# Mutating a minibinder against a CHRD domain-containing protein

The target is a CHRD domain-containing protein from unclassified Oxalobacteraceae.

Target sequence: MKMGIINQRFGLPWITACVAASLFAVSSGSIAQDAGKRDATEKSESAERSGKSGKSDDDTVTARLSGDKEVPPVQTNGSGQSTIKVDENGSVSGKVTVDNFTPTAAHIHQGPPDKAGPVIIPLNKTSKNTFSVPAKTKLTDDQFAAFKDGNLYINVHSKKYPGGEVRAQMKP

Starting binder: PLPLNVPYSEAELREVYEEIRRDFAANAGKVSEEDYRDIAEVLETMRRKVRAGPADPDDAARIQAIYAVLRDMLAIALARQ

A model of the two together, with the target as the first chain:
């Protein structure tokens, strides 16, 4: 077996920077105001401060994730909702929240609705069931073109379905 | 460097499996027992799929995604310490 083909230049650990950022960035903002979610729900007028807690485009659902959109389809009672959006300059923001399963990771991938494709943006785990787009995330020109063609998707993985449990294409 | 955002060949899938397997082994004493079990379970799934070989390009892309999942899970587990 010729395993000497292992990338000897660099077997670099591509530790996903978004994982580390998700543990720290959310902690600094959200933990100081954990009650802020409660405040935003109960006091919409004072939500001006709460609404600035890292959501640029609050609560607008842009996609619903389900197992039947996986490739191949996954039978699951799990679901997800996404507020992830792409601005005209290619900046990405928002989050995905899941229900009825334990997520292990979430990513944006490049691929058409009937294919699986590579990860392009790892998402930060910001709570047990929520993953957020890392701060200052911007698509490359090629990725933005893929987005406009409907060829980016959100995928949330689990131990049972490590290739993905729920999926949705991102709408241009 | 092997970027995540391009498709991996079958040989590259074997390469990144061996990389994450070794990285997990090297860090196993630094994570909780629960995180160890969770990562080990997903790592075993990746091992089986890599050993069988990808059935088609979609399968190859899903195996590559499992590698990304393992990187994420290990990084989270280490950050909890």
């Amino acid at each position: 077996m010729k395993m000497g083909i292992i990338n000897q230049r660099f077997g670099l650990p591509w530790i996903t920077a978004c994982v580390a950022a998700s543990l720290f960035a959310v902690s600094s903002g959200s933990i100081a105001q954990d009650a802020g979610k409660r405040d935003a729900t109960e006091k919409s007028e004072s939500a001006e401060r709460s609404g600035k807690s890292g959501k640029s485009d609050d609560d607008t659902v842009t996609a619903r994730l389900s197992g039947d959109k996986e490739v191949p389809p996954v039978q699951t009672n799990g679901s997800g909702q996404s507020t992830i959006k792409v601005d005209e300059n290619g900046s990405v923001s928002g989050k995905v929240t899941v229900d009825n399963f334990t997520p292990t990771a979430a990513h944006i991938h490049q691929g058409p609705p009937d294919k699986a494709g590579p990860v392009i943006i790892p998402l930060n785990k910001t709570s047990k069931n929520t993953f957020s787009v890392p701060a200052k995330t911007k698509l490359t020109d090629d990725q933005f073109a893929a987005f406009k063609d409907g060829n980016l998707y959100i995928n949330v993985h689990s131990k049972k379905y490590p290739g993905g449990e729920v999926r949705a294409q991102m709408k241009p | 460097p092997l970027p995540l955002n391009v498709p991996y060949s079958e040989a590259e899938l074997r390469e990144v499996y061996e990389e994450i397997r070794r990285d997990f082994a090297a860090n196993a004493g630094k994570v909780s027992e629960e995180d160890y079990r969770d990562i080990a379970e997903v790592l075993e799934t990746m091992r089986r799929k890599v050993r069988a070989g990808p059935a088609d390009p979609d399968d190859a892309a899903r195996i590559q995604a499992i590698y990304a999942v393992l990187r994420d899970m290990l990084a989270i587990a280490l950050a909890r310490q």

All structures and effects on binding are computed predictions, not measurements.

## Trial 1

Problem: Does R22V/D38P give the target a stronger predicted partner than the starting design?

Solution: No, a far weaker one. In the parent, Arg22 in helix 1 has no lasting target contact, while Asp38 in helix 2 forms a salt bridge with target Lys159. The mutant cannot be placed reliably. Proline removes the charge and may distort the helix, though the two mutations are not separated.

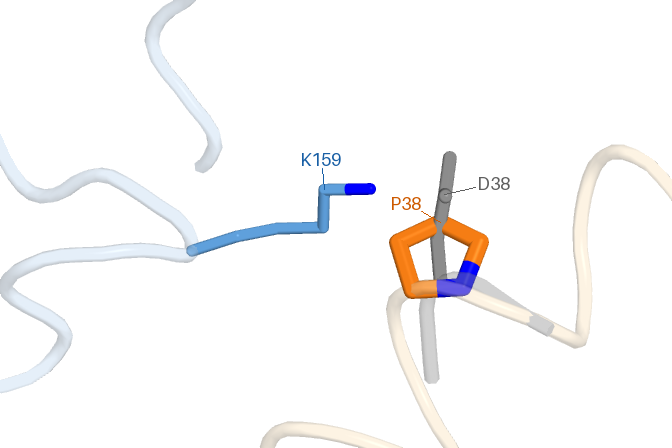
D38P near target Lys159, overlaid on the parent's pose, with the old side chain gray, the new orange and target residues blue. Dashes in these pictures mark polar contacts in a single prediction; the text counts only contacts that most of the models share.

## Trial 2

Problem: Would P1Q tighten or loosen the predicted grip?

Solution: Loosen it greatly. The binder's N-terminal Pro1 has no consistent target contact, yet glutamine leaves the docking uncertain. The contacts do not explain this.

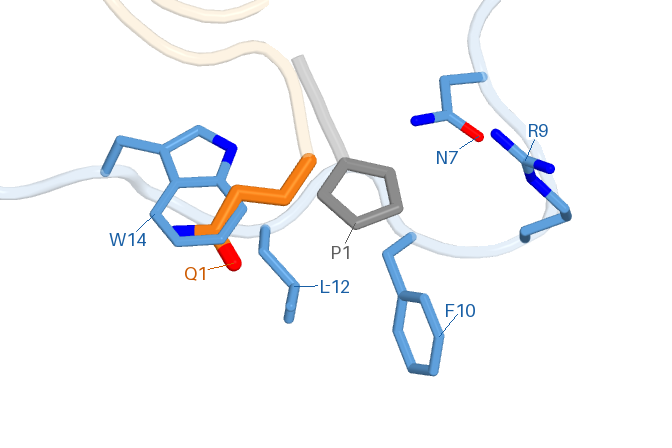
P1Q overlaid on the parent's pose, near target Arg9, Phe10 and Trp14.

## Trial 3

Problem: D38S: keep or toss?

Solution: Toss; predicted binding worsens sharply, and no dependable pose emerges. Neutral serine cannot replace the salt bridge to target Lys159. Both Asp38 replacements remove the negative charge, suggesting that it helps anchor helix 2.

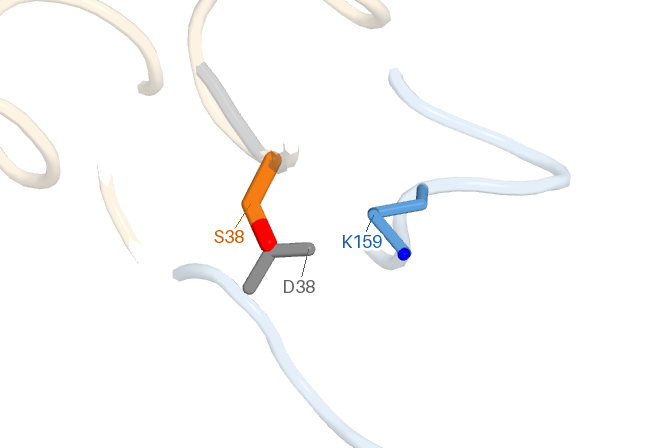
D38S overlaid on the parent's pose, beside target Lys159.

## Trial 4

Problem: Is R62F/I66N predicted to be beneficial, detrimental or neutral?

Solution: Strongly detrimental. In helix 3, Arg62 hydrogen-bonds to the backbone of target Val71 and lies against Pro72, while Ile66 rests on target Pro162. The mutant docks differently: Phe62 meets target Val119 and Pro122, and Asn66 hydrogen-bonds to Val119's backbone. These contacts apparently cannot replace the originals; either mutation could be responsible.

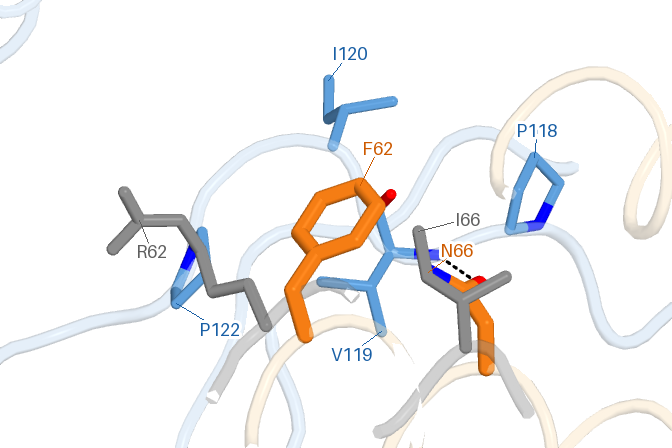
R62F/I66N near target Val119 and Pro122, with the parent overlaid on the new pose.

## Trial 5

Problem: Does E15D/E19V make a stronger predicted partner?

Solution: Yes, a stronger one, and it becomes the parent. Both positions lie in helix 1 and lack stable target contacts before and after. The pair shortens one acidic side chain and removes another, but the contacts neither explain the gain nor show which mutation matters.

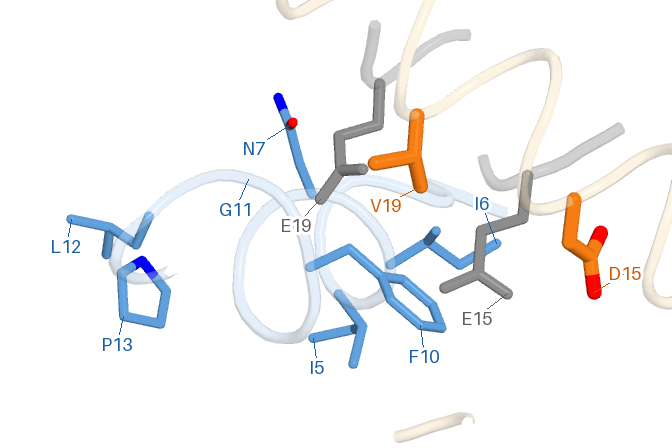
E15D/E19V near target Ile6, Phe10 and Leu12.

## Trial 6

Problem: Would V19E/D58N tighten or loosen the modelled grip?

Solution: Neither, likely, so the parent stays. Binder position 19 still has no regular target contact. In helix 3, Asn58 preserves Asp58's hydrogen bond to the backbone of target Ala116 but loses the contact with Lys115. The binder moves, and its Asp23 leaves target Ile15. Hydrogen bonding may matter more than charge at position 58, although the mutations could offset each other.

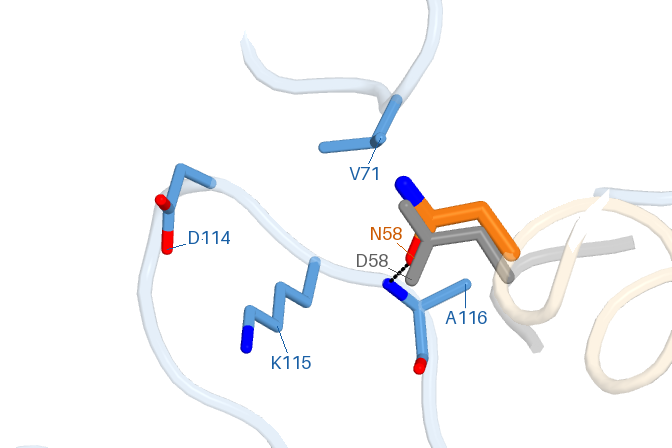
D58N beside target Lys115 and Ala116.

## Trial 7

Problem: Should D23H be kept or tossed?

Solution: Tossed; predicted binding falls steeply. Asp23 in helix 1 lies against target Ile15, and with histidine the binder has no reliable placement. The larger ring may fit poorly. Losing that contact alone is an unlikely explanation, since trial 6 tolerates its loss.

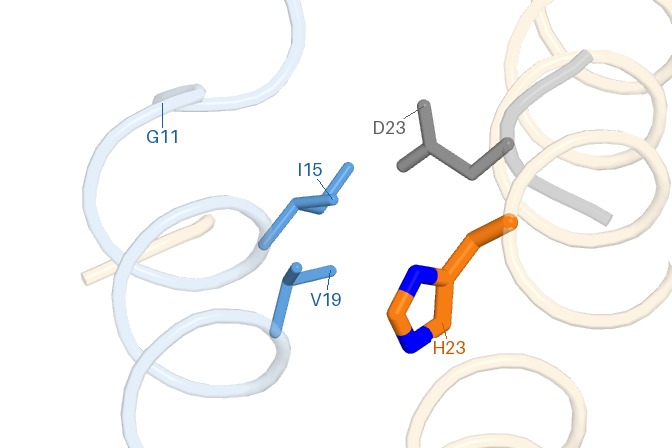
D23H near target Ile15 and Val19.

## Trial 8

Problem: Which predicted label fits L2W/N5L: beneficial, detrimental or neutral?

Solution: Detrimental, by a wide margin. In the binder's N-terminal loop, Leu2 grazes target Trp14 and Asn5 rests against target Ile120. Both replacements add hydrophobic bulk, yet no convincing complex forms. Either might disturb the loop's fit.

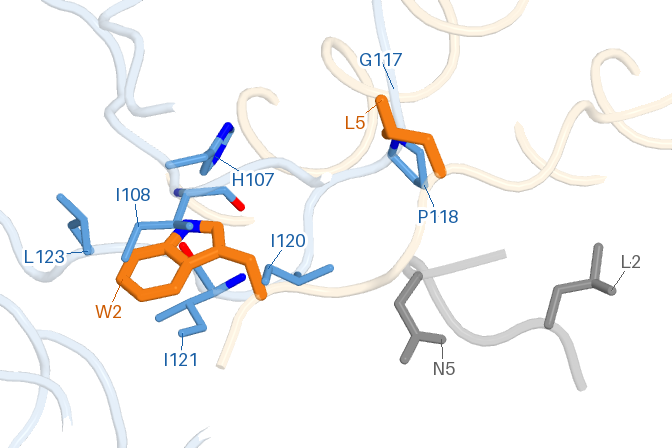
L2W/N5L overlaid on the parent's pose, near target Pro118 and Ile120.

## Trial 9

Problem: Is A68D expected to give the target a stronger partner?

Solution: No, a much weaker one. Ala68 in helix 3 lightly touches target His107 and Val119; with aspartate, the docking becomes uncertain. A larger, charged group probably suits this partly nonpolar spot poorly.

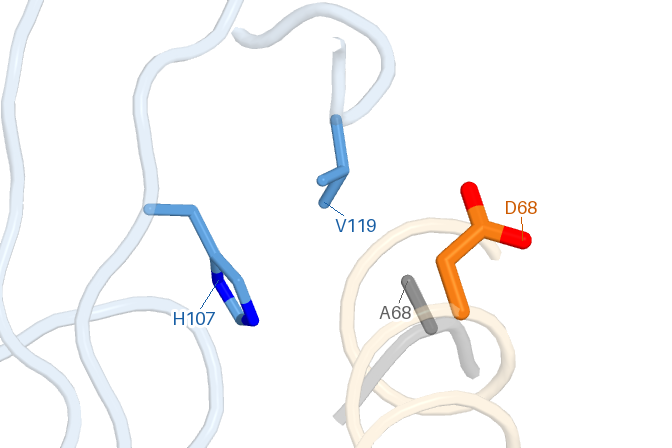
A68D beside target His107 and Val119.

## Trial 10

Problem: Does N27L tighten or loosen the computed grip?

Solution: It loosens it markedly. Asn27 in helix 1 brushes target Ile15, whereas leucine finds no lasting partner. The binder repositions, and its Asp58 loses the hydrogen bond to target Ala116, so the cost may arise indirectly.

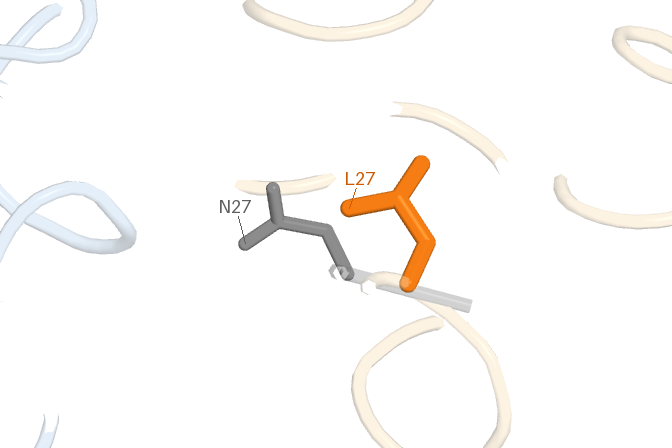
N27L, with the parent overlaid on the new pose and no target residue close enough to draw.

## Trial 11

Problem: V69T: keep or toss?

Solution: Toss; binding is predicted to be far worse. Val69 in helix 3 sits against Ala105 and His157 on the target's strands. Threonine retains only Ala105, and binder Ala75 also loses target Val19. Threonine resembles valine in shape but replaces a methyl with a hydroxyl, suggesting that this site needs nonpolar packing.

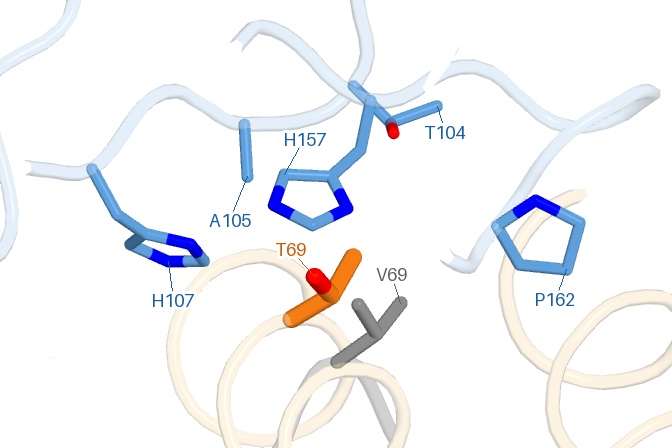
V69T beside target Ala105, His107 and His157.

## Trial 12

Problem: In the prediction, is V42I/D58E beneficial, detrimental or neutral?

Solution: Heavily detrimental. Position 42 in helix 2 trades target Lys159 for Pro162. Glu58 gives up target Lys115 and the Ala116 hydrogen bond, merely skimming Pro73. As the binder moves, its Asn5 loses target Ile120 and its Ala61 loses target Ala116, although its Glu12 gains a salt bridge with target Arg9. Either longer side chain may upset the fit.

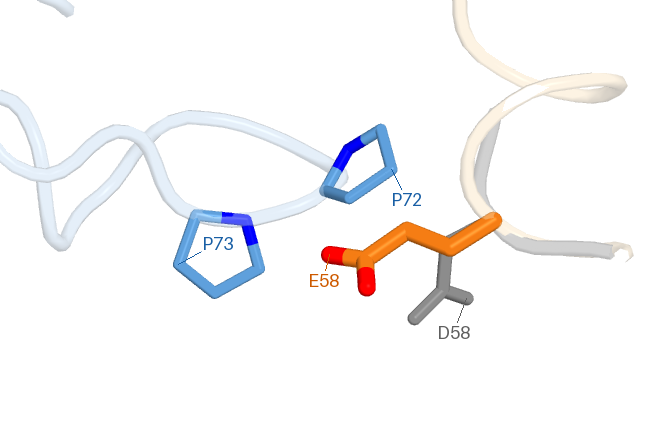
D58E near target Pro72 and Pro73, with the parent overlaid on the new pose.

## Trial 13

Problem: Does L2P/V19E yield a stronger predicted partner?

Solution: No, a far weaker one. Proline loses binder Leu2's slight contact with target Trp14, while binder position 19 remains without a steady partner. The binder settles differently, separating its Ala75 from target Val19. Trial 6 tolerates V19E, making L2P the likelier cause.

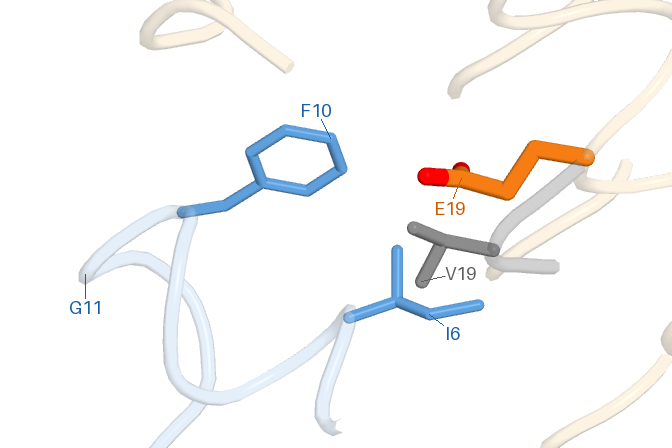
V19E near target Ile6, Phe10 and Gly11.

## Trial 14

Problem: Would L2V tighten or loosen the predicted hold?

Solution: Loosen it substantially. The shorter valine no longer reaches target Trp14. The binder moves, with its Asp23 and Ala75 leaving target Ile15 and Val19, respectively. Every variant replacing Leu2 fares badly, so leucine may help position the N-terminal loop.

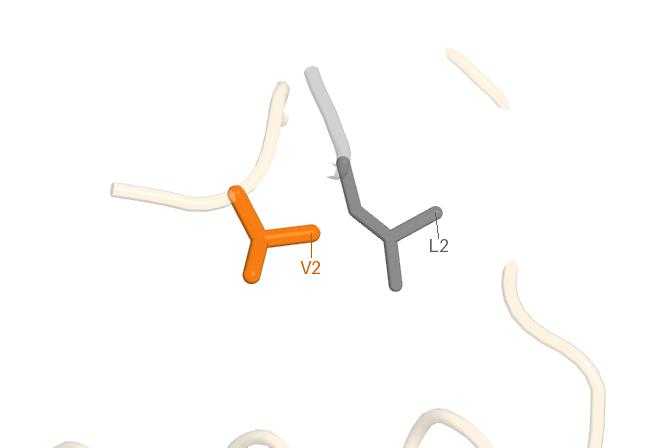
L2V, with the parent overlaid on the new pose and no target residue within drawing range.

## Trial 15

Problem: Do we keep or toss V6R?

Solution: Keep; predicted binding improves, and this becomes the parent. In the N-terminal loop, both valine and arginine just graze target Pro118. The binder adjusts its position, releasing target Ile15 and Val19, so those contacts appear dispensable. No new contact at Arg6 explains the gain.

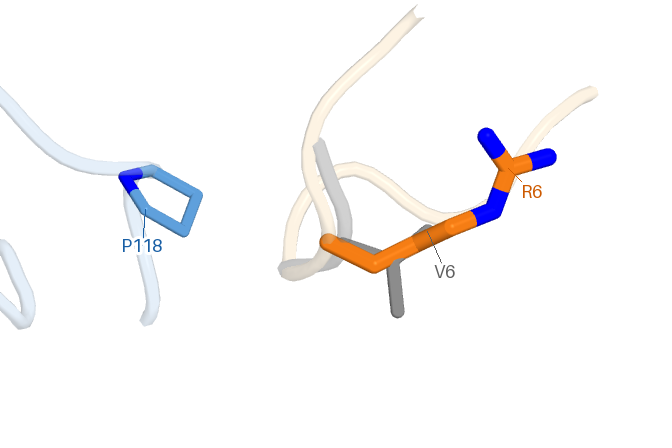
V6R beside target Pro118.

## Trial 16

Problem: Choose a predicted label for R6H: beneficial, detrimental or neutral.

Solution: Severely detrimental. Histidine keeps the same faint contact with target Pro118, but the binder is displaced. Arginine's length or positive charge may matter, though the contacts do not reveal why.

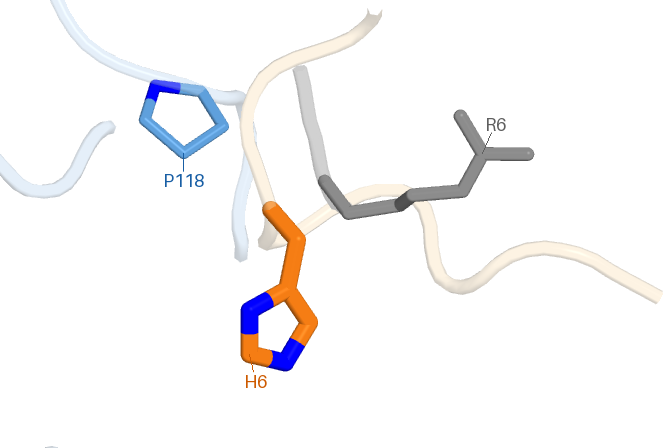
R6H beside target Pro118.

## Trial 17

Problem: Does R62A give the target a stronger modelled partner?

Solution: No, a much weaker one. Arg62 lies against target Val71 and hydrogen-bonds to its backbone. Alanine does neither, only brushing target Ala116 as the binder moves. Like phenylalanine in trial 4, it lacks a side-chain hydrogen-bond donor, which suggests that this bond helps seat helix 3.

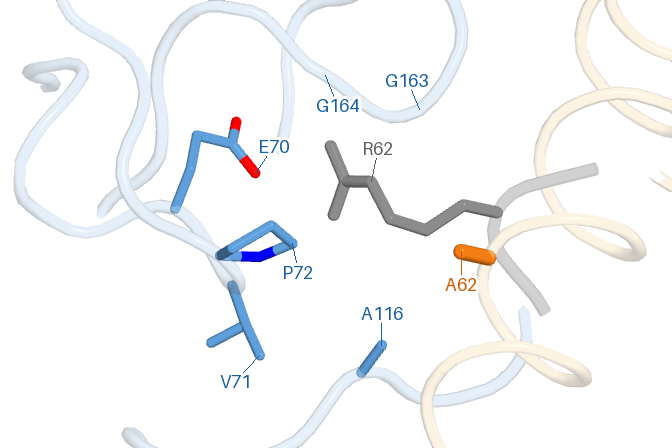
R62A near target Val71, Pro72 and Ala116.

## What the target wants

The best design carries V6R/E15D/E19V. Its interface is confidently modelled, and it is predicted to bind far better than the start.

Final binder: PLPLNRPYSEAELRDVYEVIRRDFAANAGKVSEEDYRDIAEVLETMRRKVRAGPADPDDAARIQAIYAVLRDMLAIALARQ

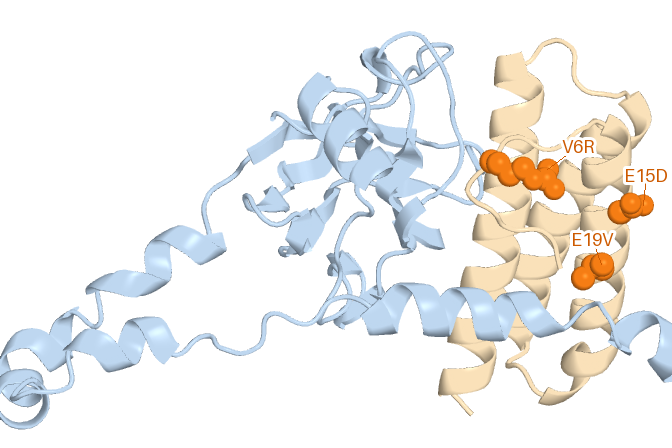
The final complex, with the target pale blue, the binder pale orange and the mutated side chains as orange spheres.

The predictions favor preserving the interface on helices 2 and 3. Binder Asp38 and Glu41 supply negative charges for target Lys159. Arg62 reaches the backbone of target Val71, and a short hydrogen-bonding residue at 58, aspartate or perhaps asparagine, meets target Ala116. Nonpolar Val69 covers target Ala105 and His157, with small Ala68 alongside.

Other retained contacts are never tested alone: binder Asn5 with target Ile120, Val42 with Lys159, Thr45 and Ile66 with Pro162, Ala61 with Ala116, Asp72 with His107, Met73 with Thr104, and Ile76 with Lys125.

At the binder's periphery, the predictions favor Arg6 and the Asp15/Val19 pair, for reasons the contacts leave unclear, along with the original Pro1, Leu2, Asp23 and Asn27. They disfavor neutralizing Asp38, truncating Arg62, and putting a charge at 68 or a hydroxyl at 69.